# Reading a Nanobody Interface on a DUF4248 Domain Protein

The target is a DUF4248 domain-containing protein from Porphyromonas, possibly shown here as a single domain of a longer protein.

Target sequence: MSELQFFKMVSPKGVRDTGVIPDKLPPLPEVLARNQGVKSTACLYFPDISPKSASRALRREIAGYPKLRTALEEVNWHPRKRSFTTLQLQLIVHYMGQPL

The site combines helix and loop. Its helices supply Tyr45, Ser53, Arg56, Ala57, Arg60, Glu61, Lys67, His94 and Tyr95; its loops supply Ser2 to Phe7, Phe46, Asp48 to Ser50, and Tyr65. It therefore offers greasy and aromatic patches alongside both positive and negative charges.

The binder is a nanobody of 120 residues, numbered sequentially along the chain.

Starting nanobody: QVQLQESGGGLVQPGGSLRLSCTASESKFRIFSAGWYRQISGKERELVARIGGVGGPTDYSDSVKGRFTITRDNTKNTVYLQMNSLKRGDTAVYYCNAFLVSRDDVGDIWGQGTQVTVSS

Folding the sequences together gives this model.
Amino acid sequence: MSELQFFKMVSPKGVRDTGVIPDKLPPLPEVLARNQGVKSTACLYFPDISPKSASRALRREIAGYPKLRTALEEVNWHPRKRSFTTLQLQLIVHYMGQPL
Amino acid sequence: QVQLQESGGGLVQPGGSLRLSCTASESKFRIFSAGWYRQISGKERELVARIGGVGGPTDYSDSVKGRFTITRDNTKNTVYLQMNSLKRGDTAVYYCNAFLVSRDDVGDIWGQGTQVTVSS
């Protein structure tokens, strides 16, 4: 049984660091390029938990990181999407680092 | 039942320093990312500082940049907020929020809050 209650107010609304799209982005690692789904990506960043929990964790991390959230919104990602474009994944790698 | 244990608050004079600590109570849960929020009396809770999970990127509100530093010690499952050059406007209840992960579950949890009072 889960010992945690999921708290939906993870995004700070009163403070923002304006994110911009970097002039140069890291190349997309091959491991991410093979499957650009949100769940597949999440499993690489959270390899020690279930895929469903990993997907929730990645979405929560995006929501709680204003620079990353703003950058992804500028390139048309939103929380209901189930996959990332290559540009969106490159932004994730830029802001979150390489997985593993 | 996992909890965040906060400490380090108190009364301090302007220009002084405090170090807040936030520790997850159960070893099966580790802190992935965390932040410190504060609630000034009569106002909404606001982000003060955040530390990310992978690579540990940090973000600060403009009101505390250069004065506050968020760090973490994964071996102690703890996040710290070093608060230097404190001002009367920093008086607030400070809350730790942590995104915790375990083998089977993830979730957010809030601490109960610790009072910081900056007064001469």

Every structure and every outcome below is computed by a structure prediction model; no assay has measured any of them. In each round, substitutions are made on the reference, the best design so far, which at first is the starting nanobody.

## S102G

What happens when Ser102, in the nanobody's CDR3, loses its side chain and becomes glycine? The modelled interaction stays about as strong, so the reference keeps Ser102. The serine only grazes the target's Asp48 and Ile49, and the glycine still grazes Ile49. With so little contact at stake, a small effect is unsurprising.

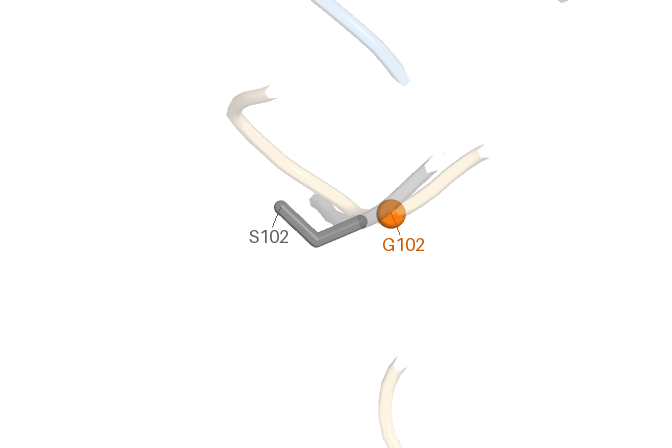
S102G, with the old side chain in gray and the new residue in orange; no target residue (blue) is close enough to be drawn. The close-ups each come from a single predicted structure, whose polar contacts are dashed; the text counts only contacts that most of the models share.

## F32Y + S102G

What if S102G returns together with F32Y, which adds a hydroxyl to an aromatic ring in CDR1? The pair outperforms the reference in silico and becomes the new reference. Tyr32 keeps the old ring's contacts with the target's Phe46 and Glu61. Elsewhere, the nanobody's Asp59 gains a hydrogen bond to Tyr65, Val101 reaches Ile49, and the backbone of Asp104 bonds to Ser53. Since S102G alone changes little, F32Y probably matters here, perhaps because its hydroxyl suits a partly polar setting, though it is not tested alone.

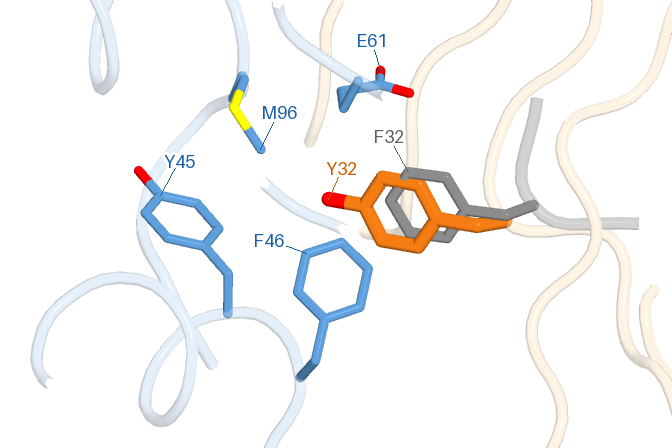
F32Y beside the target's Tyr45, Phe46, Glu61 and Met96.

## P57R

Pro57, in CDR2, leans on the target's Tyr95. What does a long, positively charged arginine do there? It is expected to enhance affinity by a wide margin, and P57R joins the reference. Arg57 still covers Tyr95 and now reaches His94 as well. The likely reason is size: arginine offers more surface to these two rings than proline does. Nearby contacts also shift, with Leu47 meeting Pro12 and Asp59 lying against Lys67, while Val101 loses Ile49.

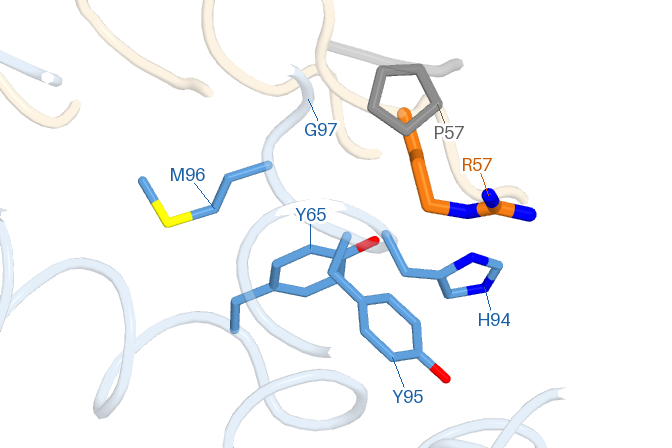
P57R beside the target's Tyr65, His94, Tyr95, Met96 and Gly97.

## V106S

Val106, in CDR3, nestles against the target's Ser53, Arg56 and Ala57, and its backbone bonds to Arg56. Can a small, polar serine take its place? The modelled interaction becomes much weaker, and the reference keeps Val106. The model no longer settles on a reliable way for the two proteins to dock, so there are no new contacts to compare. A plausible reason is that serine is too small and too polar to replace valine's greasy contact.

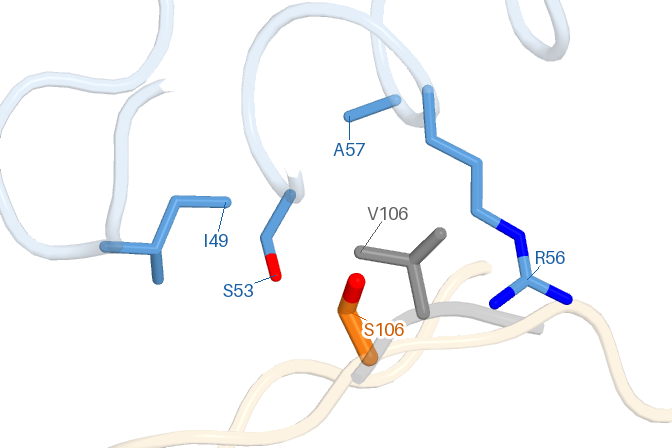
V106S beside the target's Ile49, Ser53, Arg56 and Ala57.

## F99L + R103Y + D108N

How does the reference respond when three CDR3 residues change at once? The trio is predicted to bind more strongly and is carried forward whole. Leu99 contacts the target's Arg60 and Glu61, where Phe99 met Ala57 and Arg60. Tyr103 lays its ring against Ile49 and Ser50, while its backbone still bonds to Ser50 and adds Ser53. Asn108 gives up Asp108's salt bridge with Arg60, leaving only light contacts. The new aromatic surface of Tyr103 may help outweigh that loss, but nothing here separates the three contributions.

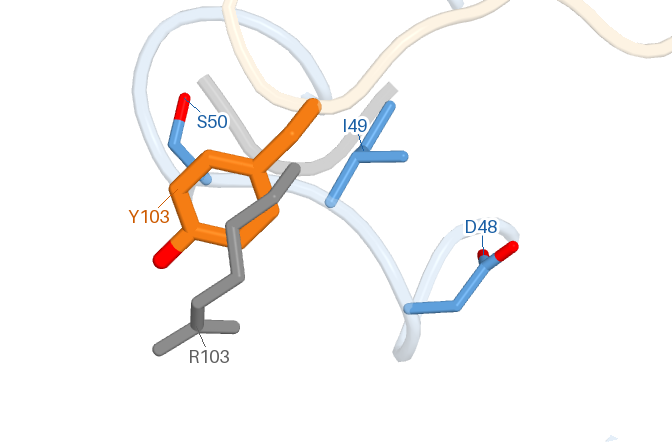
R103Y beside the target's Asp48, Ile49 and Ser50.

## R50M + N97R + V101I

What follows from removing a charge at CDR2 position 50, adding one at CDR3 position 97, and enlarging Val101? Together these substitutions are expected to reduce affinity, and none is kept. Met50 still rests on the target's Tyr65 but cannot form Arg50's salt bridge with Glu61, a likely cost given methionine's lack of charge. Arg97 merely skims Gly64, while Ile101 keeps Phe46 and adds Ile49. The pose also shifts, and Val2, Lys28 and Phe29 lose their contacts with Glu3 and Leu4. The round cannot assign the blame to one residue.

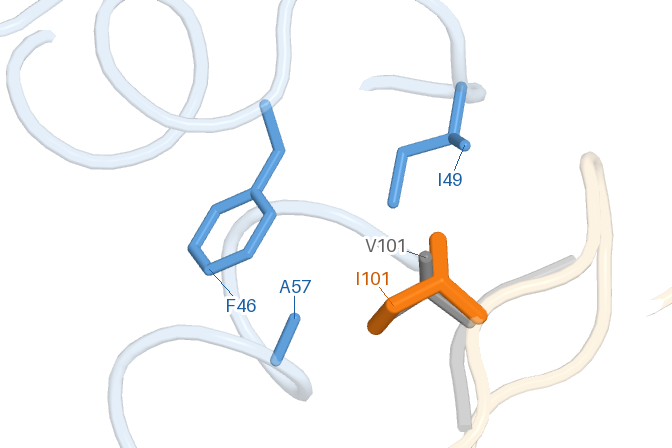
V101I beside the target's Phe46, Ile49 and Ala57.

## G56R

Gly56 sits in CDR2, next to Arg57, and lightly brushes the target's Tyr95, Met96 and Gly97. Is there room for a second arginine? The variant underperforms the reference by a large margin in silico, so Gly56 stays. Arg56 finds no lasting contact with the target, and the whole pose shifts, again costing the contacts of Val2, Lys28 and Phe29. Arginine's bulk may be hard to accommodate where glycine fits, though the listed contacts do not fully account for so large a drop.

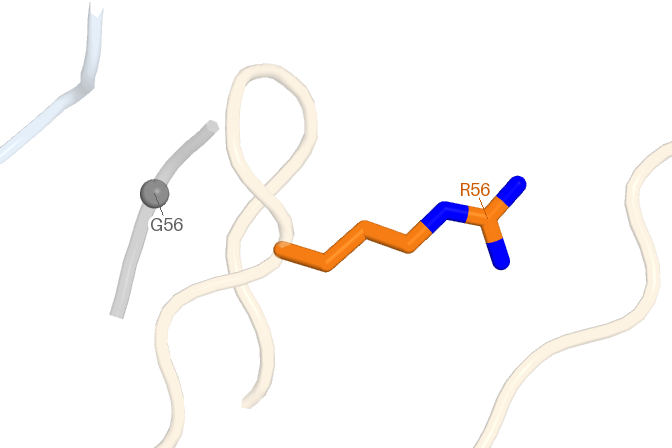
G56R, with the old nanobody laid onto the new pose; no target residue is close enough to be drawn.

## R50Y + D104N + V106W

What if position 106 becomes much larger, while Arg50 and Asp104 both lose their charge? The modelled interaction weakens greatly, and the reference is unchanged. Yet Trp106 touches more of the target than Val106 does, reaching Ile49, Ser53, Arg56, Ala57 and Arg60. Tyr50 replaces a salt bridge to Glu61 with a hydrogen bond, and Asn104 trades a hydrogen bond to Ser50 for a backbone one to Asp48. The pose moves, and Tyr103 loses its hold on Ser50. Tryptophan's bulk may force that shift, but the combination leaves the cause open.

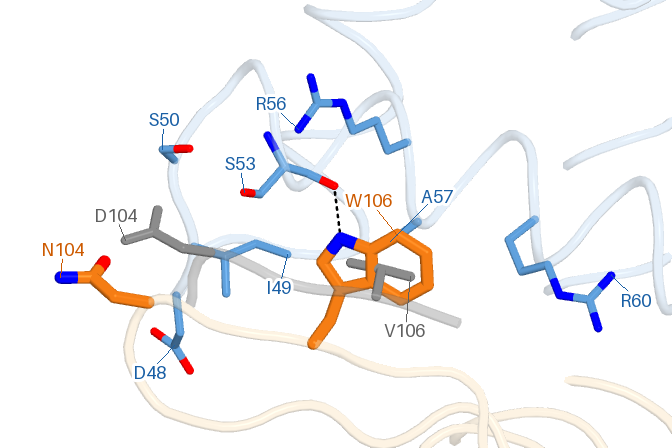
V106W and D104N beside target residues including Asp48, Ser50, Ser53, Arg56 and Arg60.

## Y32H + L99P + G102E

Can Tyr32 become histidine while CDR3 takes a proline at 99 and a glutamate at 102? This trio is predicted to bind far less well, and the reference stands. The model finds no dependable docking arrangement. In the reference, Tyr32 covers the target's Phe46, Glu61 and Met96, and Leu99 lies against Arg60 and Glu61; Gly102 has only marginal contact. Histidine is smaller than tyrosine and may cover less of that patch, but any of the three could be responsible.

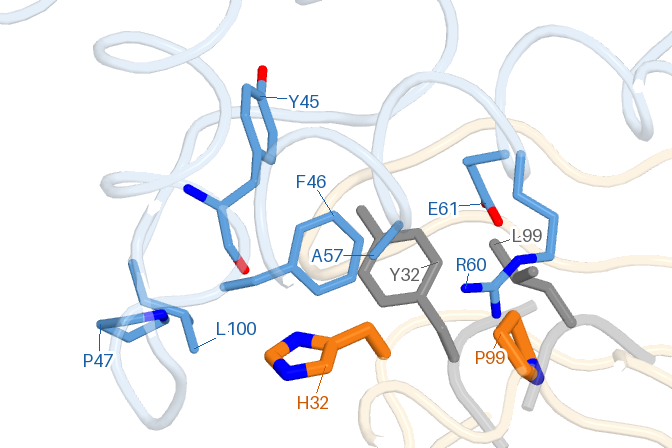
Y32H and L99P beside target residues including Phe46, Ala57, Arg60 and Glu61.

## D59V

Asp59, in CDR2, has a hydrogen bond to the target's Tyr65 and a salt bridge with Lys67. What does greasy valine do in its place? Affinity is expected to fall, and Asp59 is retained. Val59 keeps only a slight touch on Tyr65. The simplest inference is that a nonpolar side chain cannot replace the lost polar contacts. As the only substitution in the round, D59V accounts for the predicted decline.

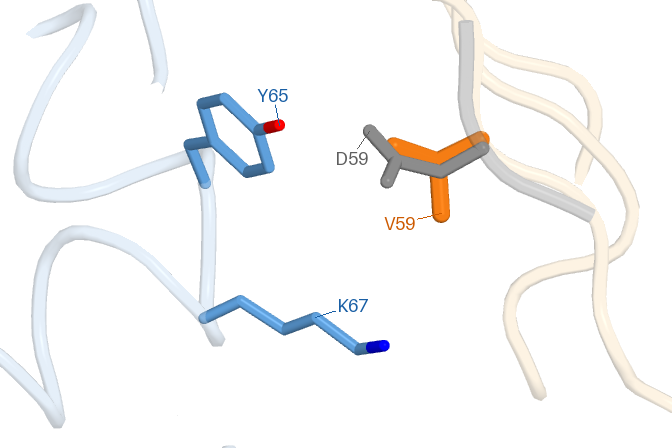
D59V beside the target's Tyr65 and Lys67.

## Y32L + D59Y + D104L

What if Tyr32 loses its ring, Asp59 gains one, and Asp104 turns greasy? In silico, this combination falls far short of the reference, which does not change. Again the model offers no trustworthy pose. At stake are Tyr32's contacts with the target's Phe46, Glu61 and Met96, Asp59's polar links to Tyr65 and Lys67, and Asp104's hydrogen bond to Ser50. Both aspartates lose their charge, which may contribute, but the separate effects cannot be untangled.

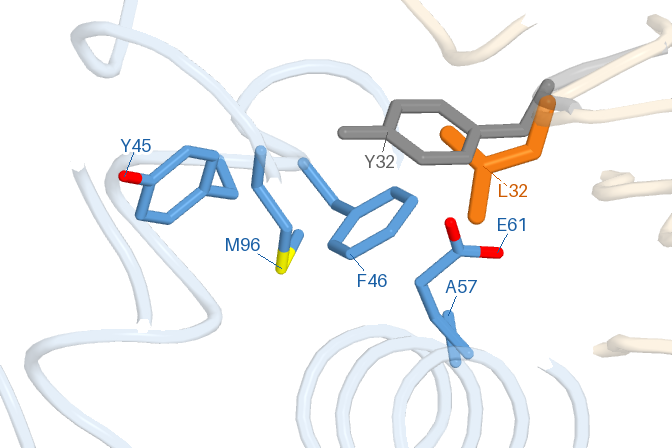
Y32L, laid onto the earlier design's pose, beside target residues including Phe46, Glu61 and Met96.

## S33T

Ser33, in CDR1, has a hydrogen bond to the target's Glu61. Does the extra methyl group of threonine alter the result? The predicted affinity is essentially level with the reference, which keeps Ser33. Thr33 retains the hydrogen bond and adds some contact with Glu61, consistent with the hydroxyl that both residues share. The pose shifts: Arg57 gains hydrogen bonds to His94, while Val2, Lys28 and Phe29 lose their contacts with Glu3 and Leu4. That loss, then, need not bring a weaker prediction.

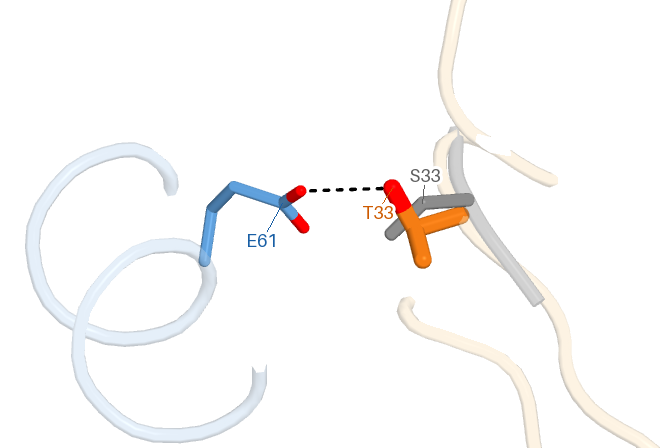
S33T beside the target's Glu61.

## Y103S + D104S

How much depends on the side chains of Tyr103 and Asp104, neighbors in CDR3? With both cut back to serine, the modelled interaction holds about steady, and the reference keeps the original pair. Ser103 only grazes the target's Ile49 and Ser50, and Ser104 just meets Ser53, so the ring contact and several hydrogen bonds disappear. As the pose shifts, Leu47 reaches Pro66 and Val101 reaches Ile49. These new greasy contacts may compensate for the losses.

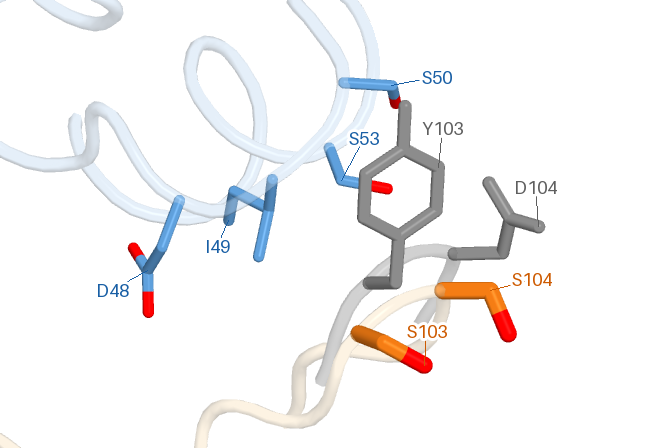
Y103S and D104S beside the target's Asp48, Ile49, Ser50 and Ser53.

## L100M

Leu100, in CDR3, rests against the target's Leu4. Will methionine, also greasy but more flexible, serve equally well? The prediction barely moves, and Leu100 remains in the reference. Met100 makes no lasting contact with the target, and Trp110 loses its contact with Val10. The contacts alone would suggest some weakening, so they do not explain this result; Leu100 may simply contribute little.

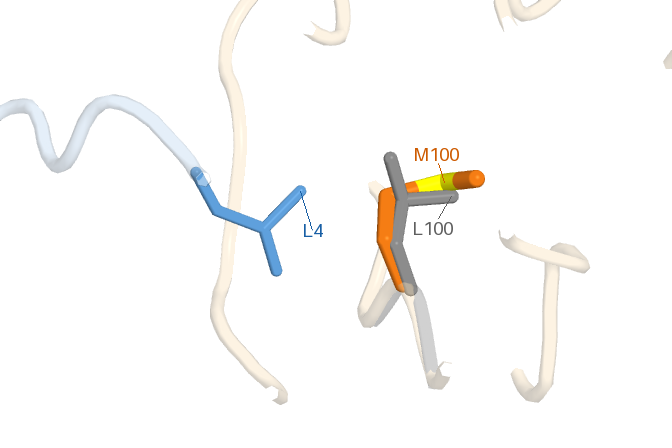
L100M beside the target's Leu4.

## D59N

What if Asp59 loses its charge but stays polar, as asparagine? The variant performs on a par with the reference in silico, and Asp59 stays. Asn59 keeps the hydrogen bond to the target's Tyr65 but not the salt bridge with Lys67. Set beside D59V, this suggests that polarity at position 59 matters more than negative charge. The pose also shifts, and Arg57 gains hydrogen bonds to His94.

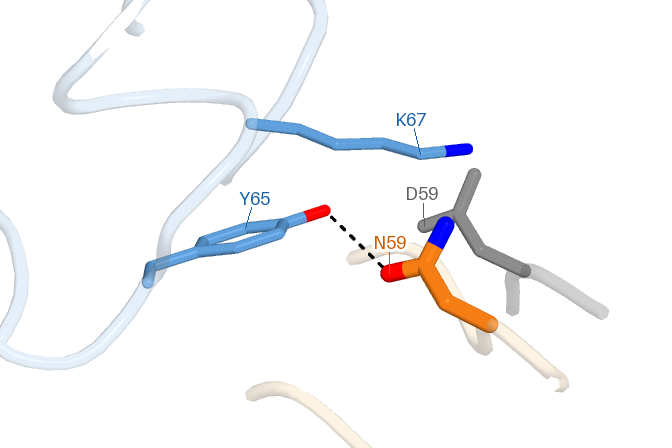
D59N beside the target's Tyr65 and Lys67.

## Y103S + D105S + N108D

What happens when Y103S recurs with D105S, while position 108 returns to aspartate? The trio is expected to reduce affinity, and the reference is left as it is. Asp105 has a salt bridge with the target's Arg56 and hydrogen bonds around Ser2 and Glu3; Ser105 only brushes Ser53. Asp108 has slight contact with Arg60 and does not regain the early salt bridge. Losing the charge opposite Arg56 is a likely cost, since Y103S is tolerated alongside D104S, but D105S is not tested alone.

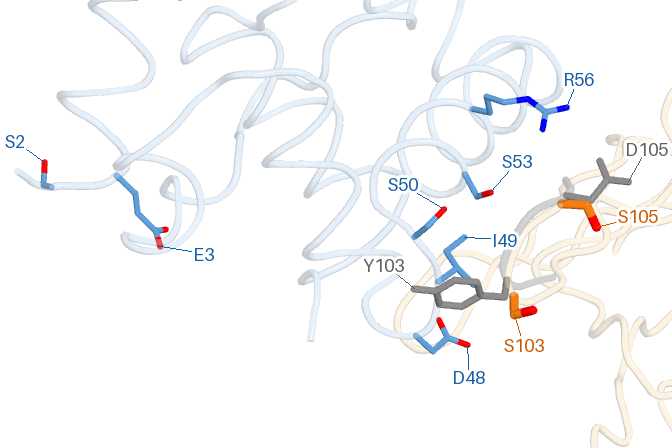
D105S and Y103S beside target residues including Ser2, Glu3, Ser50, Ser53 and Arg56.

## The Final Design

The best design is the reference set by F99L + R103Y + D108N, which also carries F32Y, S102G and P57R. It is predicted to bind far more strongly than the starting nanobody.

Final nanobody: QVQLQESGGGLVQPGGSLRLSCTASESKFRIYSAGWYRQISGKERELVARIGGVGGRTDYSDSVKGRFTITRDNTKNTVYLQMNSLKRGDTAVYYCNALLVGYDDVGNIWGQGTQVTVSS

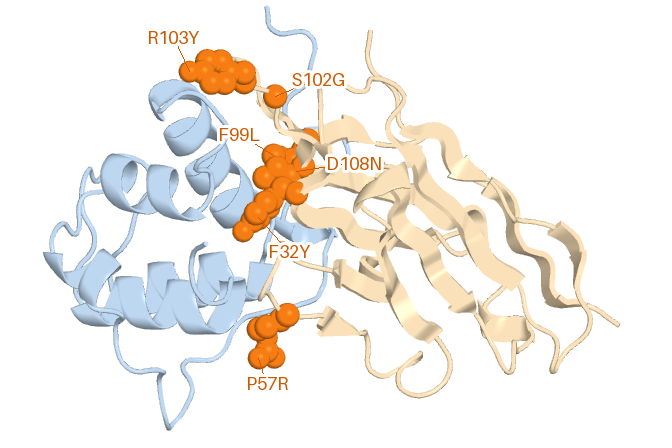
The whole final complex, with the target in pale blue, the nanobody in pale orange, and the side chains that differ from the start as orange spheres.

## What This Target Wants from a Binder

The predictions favor a medium-sized greasy residue at position 106, against the target's Ser53 and Ala57. Serine alone is strongly disfavored there, and tryptophan fares badly in a combination. At position 57, they favor a long arginine lying along Tyr95. Its neighbor, position 56, is best left as glycine.

Position 59 needs a polar side chain that can bond to Tyr65: aspartate and asparagine do equally well, while valine does not. Tyrosine looks suitable at position 32, over Phe46 and Glu61; histidine and leucine appear only in combinations that fail.

Charge pairing probably matters at two more positions, Arg50 facing Glu61 and Asp105 facing Arg56. Both are replaced only alongside other residues, so this advice is tentative. The individual merits of Leu99, Tyr103 and Asn108 are likewise unresolved.

Other positions look forgiving: 102 accepts serine or glycine, 33 serine or threonine, and 100 leucine or methionine, while 103 and 104 tolerate serine together. The predictions favor leaving the sensitive positions intact and exploring these first. They also caution against judging a design by its number of contacts, because some contacts vanish at no predicted cost.